The target is an IS110 family transposase from Paenibacillus, possibly just one domain of it. Its site for the binder, a 122-residue nanobody, is a surface made of loop, strand and helix. The structures and effects described here are predictions from a structural model and have not been verified by measurement.

Target sequence: MQPVVGIDVAKGISVIQAFIDRNEPYGRMKNLQHGEKGFEQLGELLETLKQASGVEPVVVLEATGHYHRSLTEYLKRSGWTHYIV

Starting nanobody: EVQLQASGGGFVQPGGSLRLSCAASGARFEYYAMGWFRQAPGKEREFVSAIGGGPSSTHYYADSVKGRFTISRDNSKNTVYLQMNSLRAEDTATYYCAWGPNVRSVEDVDYWGQGTQVTVSS

Backbone model:
């Protein structure tokens, strides 16, 4: 089992979808505003996914341009494993 | 898609007890939080209790119900229960089952049940 949060990064906002395992969505697709409140919401989702699955989740970012900088800075300082594809 | 069927409401005197049930279908139950909210006429829907998914199954209660209400889950039956003891008139409301990764606030709930009426009156 490998839980994942997929993030489609855009200007100032991202679309996120958590997965408890391959091809198995965990909850609904959600919008994430870039900023402190949005990043706190992402952290809560990642912690919830970790507790539900018992496994450290991985974040996968799909980005167009350079809009992902603040998000990756958050993920780095929070200690979440992430990849940009 | 998740369907939620809540039941167990009714009429009861102050100090009495009721047990609500909510059965979930169409989802992997053990990974999701489930909980209860309530709404009295003319009031906003408010959090009552939640139980988290996964091995720890953390229990949460609104301050107004701590010590009187107990939430539990049976993953083999895809069902969450709310045991309501020492009921008071102010507990009168429609009780709604809630489901999602997090069900601590109305904004976080992914799916709602249709509600079951609890009336506490002398």
């Amino acid at each position: 089992m490998q839980p994942v949060v997929g993030i489609d990064v855009a200007k100032g906002i991202s679309v996120i979808q958590a997965f408890i395992d391959r091809n198995e969505p965990y909850g609904r697709m959600k919008n994430l505003q870039h900023g402190e409140k949005g990043f706190e919401q992402l952290g809560e989702l990642l912690e919830t996914l970790k507790q539900a699955s018992g496994v450290e989740p991985v974040v996968v970012l799909e980005a167009t341009g350079h809009y992902h900088r603040s998000l990756t800075e958050y993920l780095k300082r929070s200690g979440w494993t992430h990849y940009i594809v | 898609e998740v369907q939620l069927q809540a039941s167990g409401g009714g009429f009861v005197q102050p100090g009495g007890s009721l047990r609500l049930s909510c059965a979930a279908s169409g989802a992997r139950f053990e990974y999701y939080a489930m909980g209860w909210f309530r709404q009295a006429p003319g009031k906003e829907r408010e959090f009552v209790s939640a139980i988290g998914g996964g091995p720890s199954s953390t229990h949460y209660y609104a301050d107004s119900v701590k010590g009187r209400f107990t939430i539990s889950r049976d993953n083999s039956k895809n069902t969450v229960y709310l045991q309501m003891n020492s009921l008071r008139a102010e507990d009168t409301a429609t009780y709604y089952c809630a489901w999602g990764p997090n069900v601590r606030s109305v904004e976080d709930v992914d799916y709602w049940g249709q509600g079951t009426q609890v009336t506490v009156s002398s």

Numbering is sequential along each chain, rather than following an antibody scheme. At the outset, the nanobody's CDR1 lies along a target loop: R28 forms a salt bridge with target E24, while Y31 and Y32 rest against target Y26. From CDR3, P101, D110 and Y111 meet the target stretch from Y26 to R28. Every substitution is made in the incumbent, the best design so far, which is replaced only when a design improves on it.

We begin with D110Q in CDR3, where the aspartate lies against target R28 and makes backbone hydrogen bonds with it. If you make this substitution, predicted binding drops sharply. The model cannot place the variant with confidence. Perhaps this small interface depends on a short, acidic side chain beside the arginine.

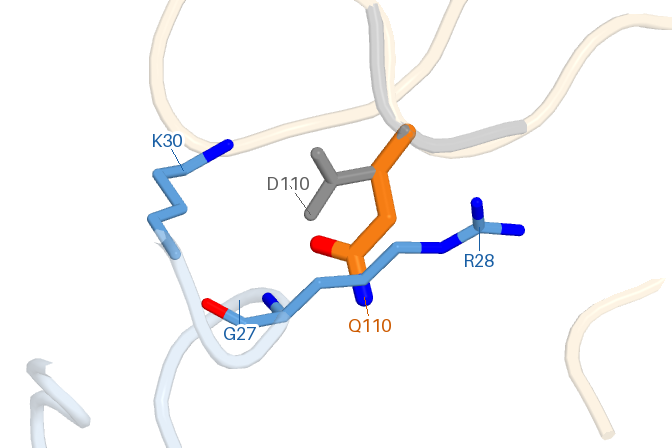
D110Q, overlaid on the earlier pose near target G27, R28 and K30, with the old side chain gray, the new one orange and target residues blue. Each close-up shows one of several predicted models, with close polar atoms joined by dashes; the text follows the consensus of the predictions, so the two can differ.

Next comes S56I, at a CDR2 serine with no steady target contact. The resulting nanobody is predicted to be a far looser binder than the incumbent. It has no reliable pose, and the contacts do not explain why.

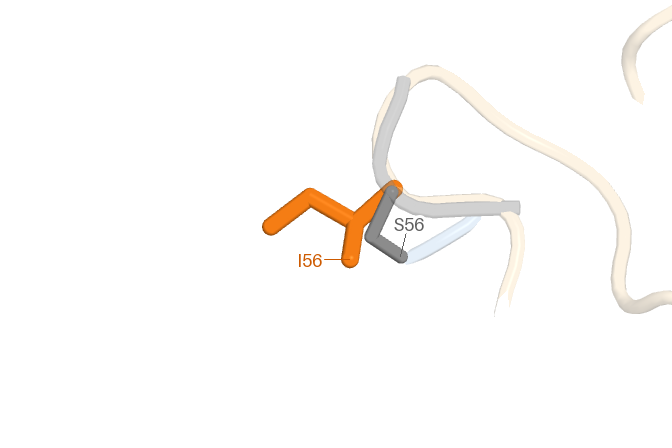
S56I, overlaid on the earlier pose, with no target residue near enough to draw.

Y31N replaces a CDR1 tyrosine that packs against target M1, I20 and Y26 and forms a backbone hydrogen bond to Y26. With it, the nanobody appears in the model to bind less tightly. Its placement becomes uncertain, probably because a small polar amide cannot cover this largely hydrophobic patch.

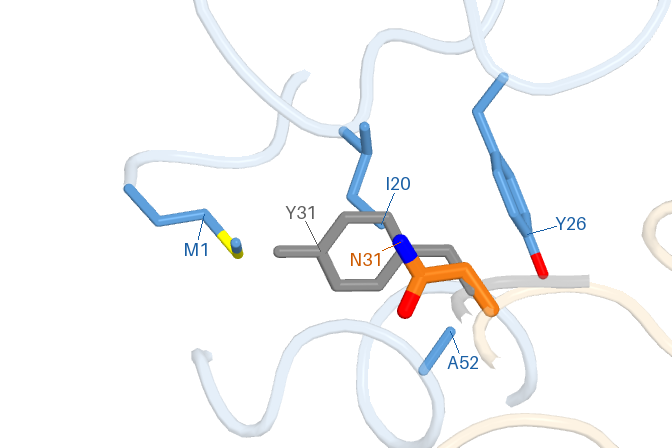
Y31N, with target M1, I20, Y26 and A52.

P101 in CDR3 sits against target Y26 and G27. If you make P101Y, computed binding falls a long way. No dependable pose emerges. Tyrosine may be too bulky here, and the loop also gives up proline's rigidity.

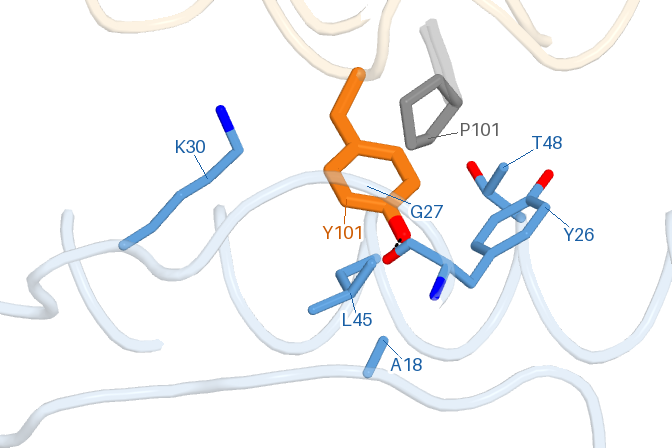
P101Y, with target Y26, G27, K30, L45 and T48 among the residues shown.

The next design pairs Y32L with D110H. Nanobody Y32 packs on target Y26 and hydrogen-bonds to the backbone of P25 and G27, while D110 holds target R28. The result is modelled as a much looser binder than the incumbent. The pose is unresolved. Leucine lacks a hydroxyl and histidine lacks the negative charge, so either could be responsible.

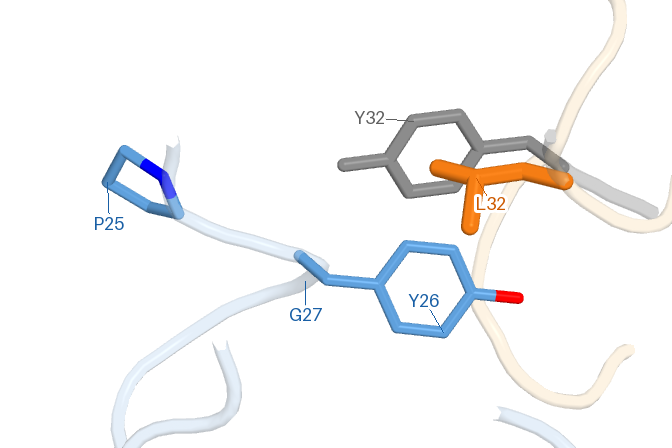
Y32L, overlaid on the earlier pose beside target P25, Y26 and G27.

Y32R and Y111R exchange two tyrosines, one on target Y26 and the other on target R28. With both, the nanobody is expected to bind far less tightly. It cannot be positioned reliably. Losing two rings and bringing positive charge toward the target's arginine are plausible causes, but they cannot be separated.

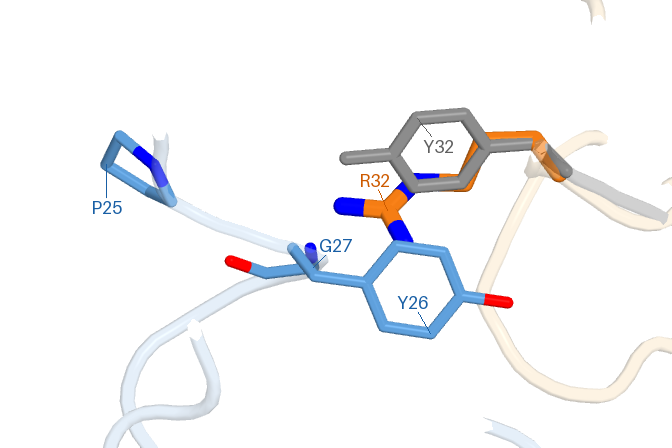
Y32R, overlaid on the earlier pose beside target P25, Y26 and G27.

G52Y in CDR2 and S105R in CDR3 enlarge two residues that make no steady contact. If you make both, predicted binding goes up, and this design becomes the incumbent. Y52 packs on target T48, R105 forms a salt bridge with target E44, and Y31 gains contact with target A52. Together, the longer side chains seem to extend the interface along the target's helix.

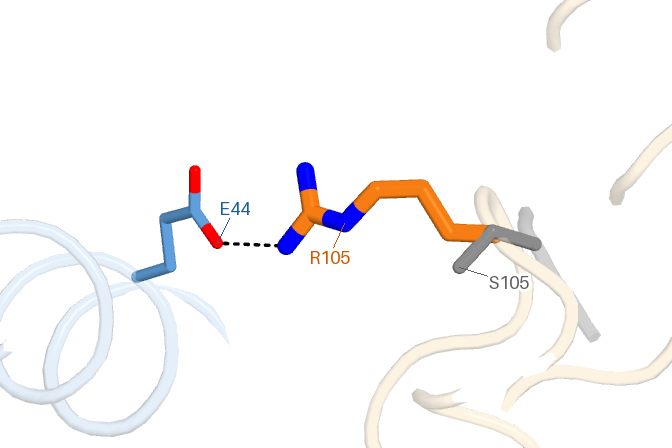
S105R, with target E44.

G53D alters a CDR2 glycine that only grazes target Q51 and A52. The resulting nanobody is predicted to be a far looser binder than the incumbent. The model finds no convincing pose. A carboxylate may be costly to bury against this uncharged part of the helix.

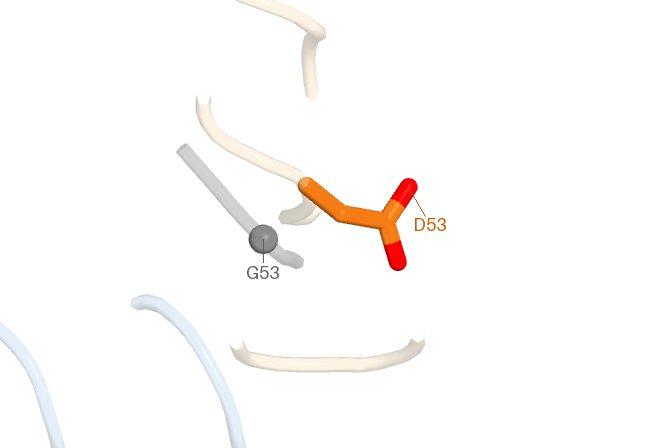
G53D, with no target residue within drawing range.

G53P changes the same lightly touching glycine. With proline, the nanobody appears in the model to bind more tightly, and the substitution is carried forward. P53 packs against target T48 and A52, and P101 gains a backbone hydrogen bond to T48. Unlike aspartate, the compact nonpolar ring probably suits these methyl-bearing residues, and it may also stiffen CDR2.

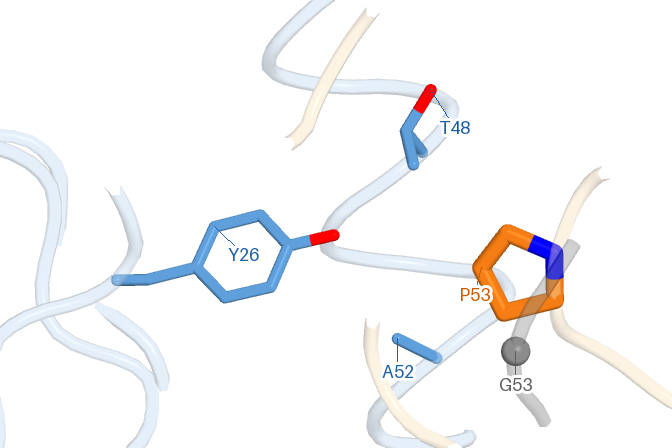
G53P, with target Y26, T48 and A52.

N102T and V106E both lie in CDR3, where N102 hydrogen-bonds to target E44 and V106 has no steady partner. If you make the pair, computed binding rises, giving a new incumbent. T102 packs against E44, while E106 still has no lasting contact. Y52 now packs on E44 and hydrogen-bonds to it, and R105 adds a salt bridge to target E40, although P101 loses its bond to T48. A better fit around the two glutamates may explain the gain, but neither substitution can be credited alone.

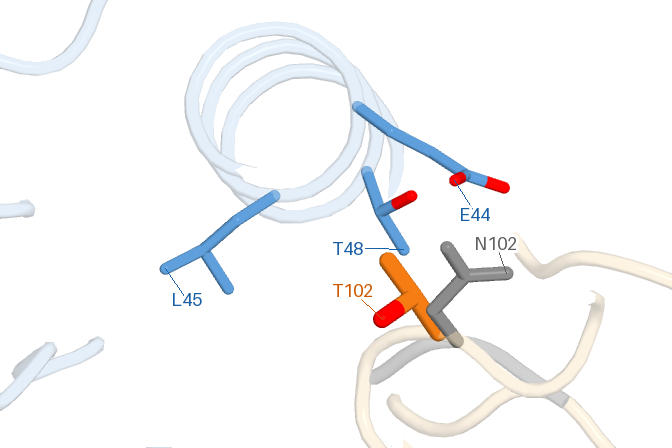
N102T, with target E44, L45 and T48.

R28L and D108Y remove two nanobody charges. R28 pairs with target E24; D108 makes a backbone hydrogen bond to target K30 and a hydrogen bond to Q41, but sits near the like-charged E44. The result is modelled as about as tight a binder as the incumbent, which stays. L28 packs on E24 and Y108 on Q41. T102 gains a hydrogen bond to Q41 and P101 recovers its bond to T48, while R105 loses its contact with Q41. Gains and losses may cancel.

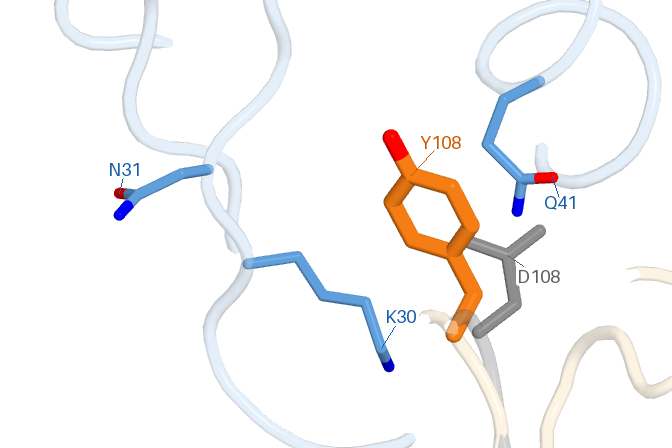
D108Y, with target K30, N31 and Q41.

Y52G and R105S restore two starting residues. In the incumbent, Y52 touches target E44 and T48, and R105 bridges to E40 and E44 while lying on Q41. With both reversions, the nanobody is expected to bind less tightly. Neither small residue keeps a steady contact, and D108 loses its bond to Q41, suggesting that the larger pair helps hold the helix.

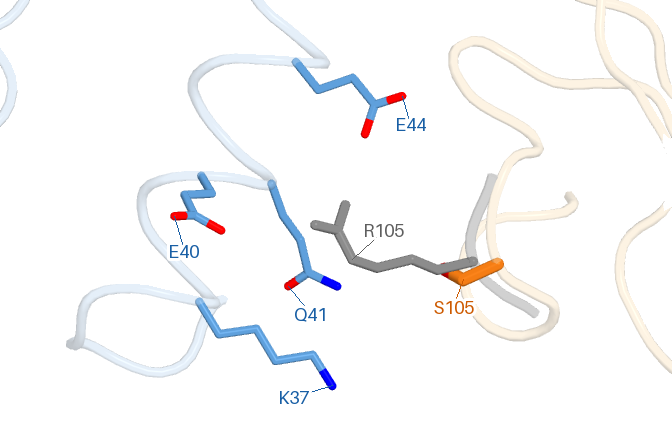
R105S, from the design with Y52G, with target K37, E40, Q41 and E44.

Y52A with R105S replaces the same two helix-contacting side chains. If you make these substitutions, predicted binding drops steeply. Both positions again lose touch with the target, and E107 takes over from D108 in bonding to Q41. The contacts do not explain why alanine fares worse than glycine.

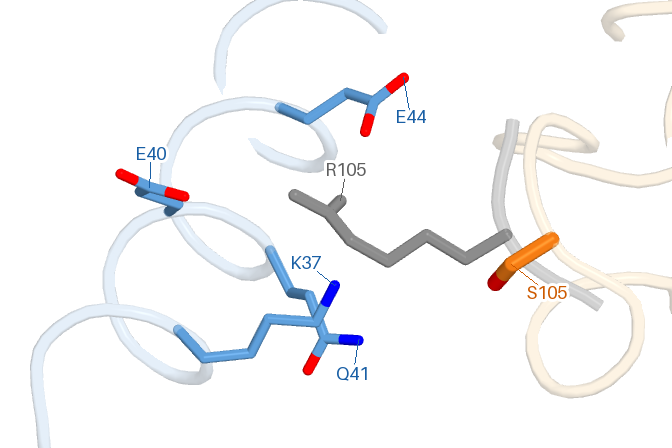
R105S, from the design with Y52A, with target K37, E40, Q41 and E44.

Y52F removes only the hydroxyl from the tyrosine that meets target E44 and T48. The resulting nanobody is predicted to be a looser binder than the incumbent. F52 still packs on T48 but loses both the hydrogen bond and the packing with E44. This single change suggests that the hydroxyl contributes by engaging the glutamate.

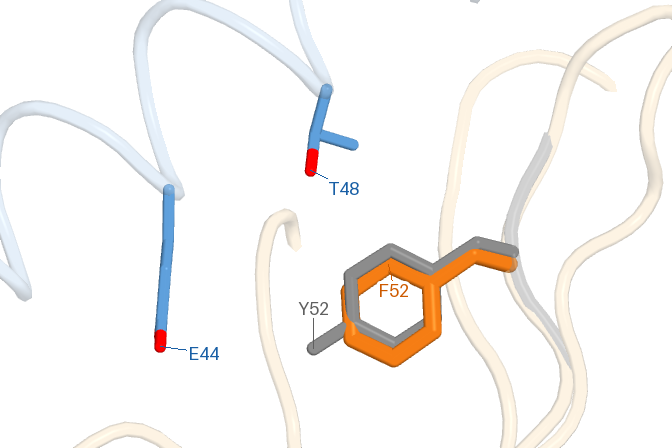
Y52F, with target E44 and T48.

D110Q is now made in the current incumbent, where the aspartate holds target R28 and also forms a salt bridge with K30. With it, the nanobody appears in the model to bind about as tightly, so the incumbent stays. Q110 packs on G27 and R28 and retains a hydrogen bond to the R28 backbone. D108 trades its backbone bond to K30 for a salt bridge, and V109 adds a backbone bond to R28. The broader interface probably absorbs a change that the starting design could not.

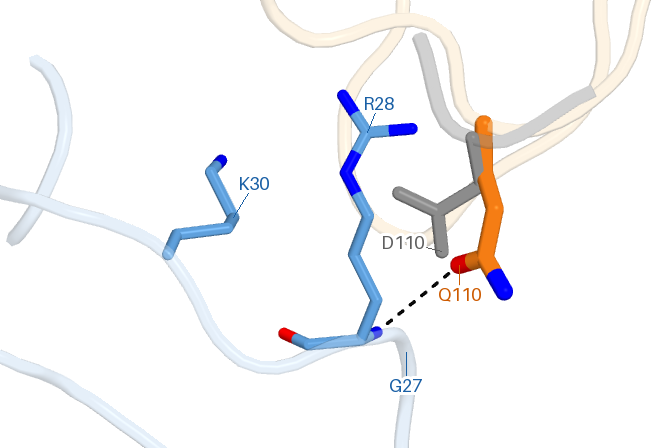
D110Q, with target G27, R28 and K30.

Y32R and Y52V replace one tyrosine resting on target Y26 and another on E44 and T48. If you make both, computed binding falls sharply, and the incumbent is retained. No trustworthy pose remains, perhaps because the loop and helix contacts are weakened at once.

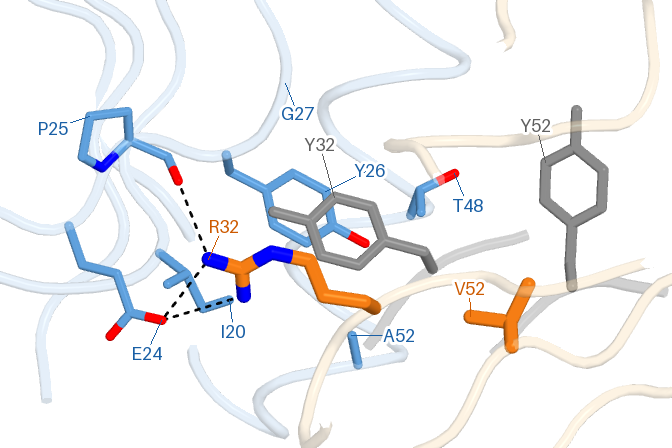
Y32R and Y52V, with target Y26, T48 and neighbouring residues.

The best design overall carries G52Y, G53P, N102T, S105R and V106E. It is predicted to bind far better than the starting nanobody, and its interface is modelled with confidence.

Final nanobody: EVQLQASGGGFVQPGGSLRLSCAASGARFEYYAMGWFRQAPGKEREFVSAIYPGPSSTHYYADSVKGRFTISRDNSKNTVYLQMNSLRAEDTATYYCAWGPTVRREEDVDYWGQGTQVTVSS

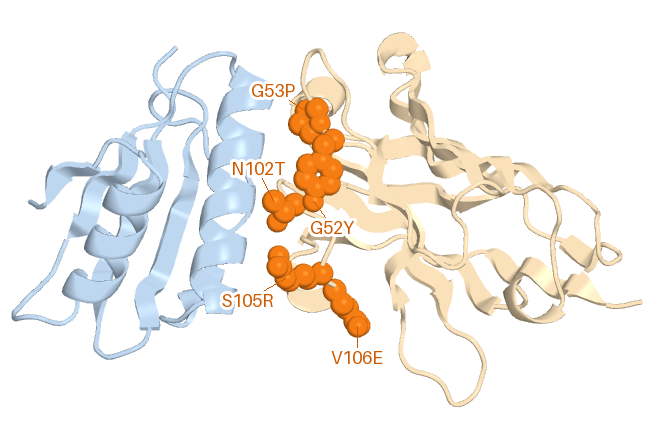
The final complex, with the target pale blue, the nanobody pale orange and the substituted side chains as orange spheres.

The predictions favor a nanobody that holds both the target's loop and its helix. Around target Y26, they favor tyrosine at nanobody position 31 and proline at 101, and probably tyrosine at 32, though it was only changed alongside other residues. On the helix, they favor a ring with a hydroxyl at 52 for target E44 and T48, and a compact nonpolar proline at 53 for T48 and A52. A long positive side chain at 105 complements target E40 and E44, while T102 and E106 are supported only as a pair.

Aspartate at nanobody position 110 suits target R28 and K30, although glutamine is tolerated in the broader interface, as is the joint loss of charge at 28 and 108. The predictions argue against aspartate at 53, tyrosine at 101, asparagine at 31, isoleucine at 56, and shrinking 52 and 105 together.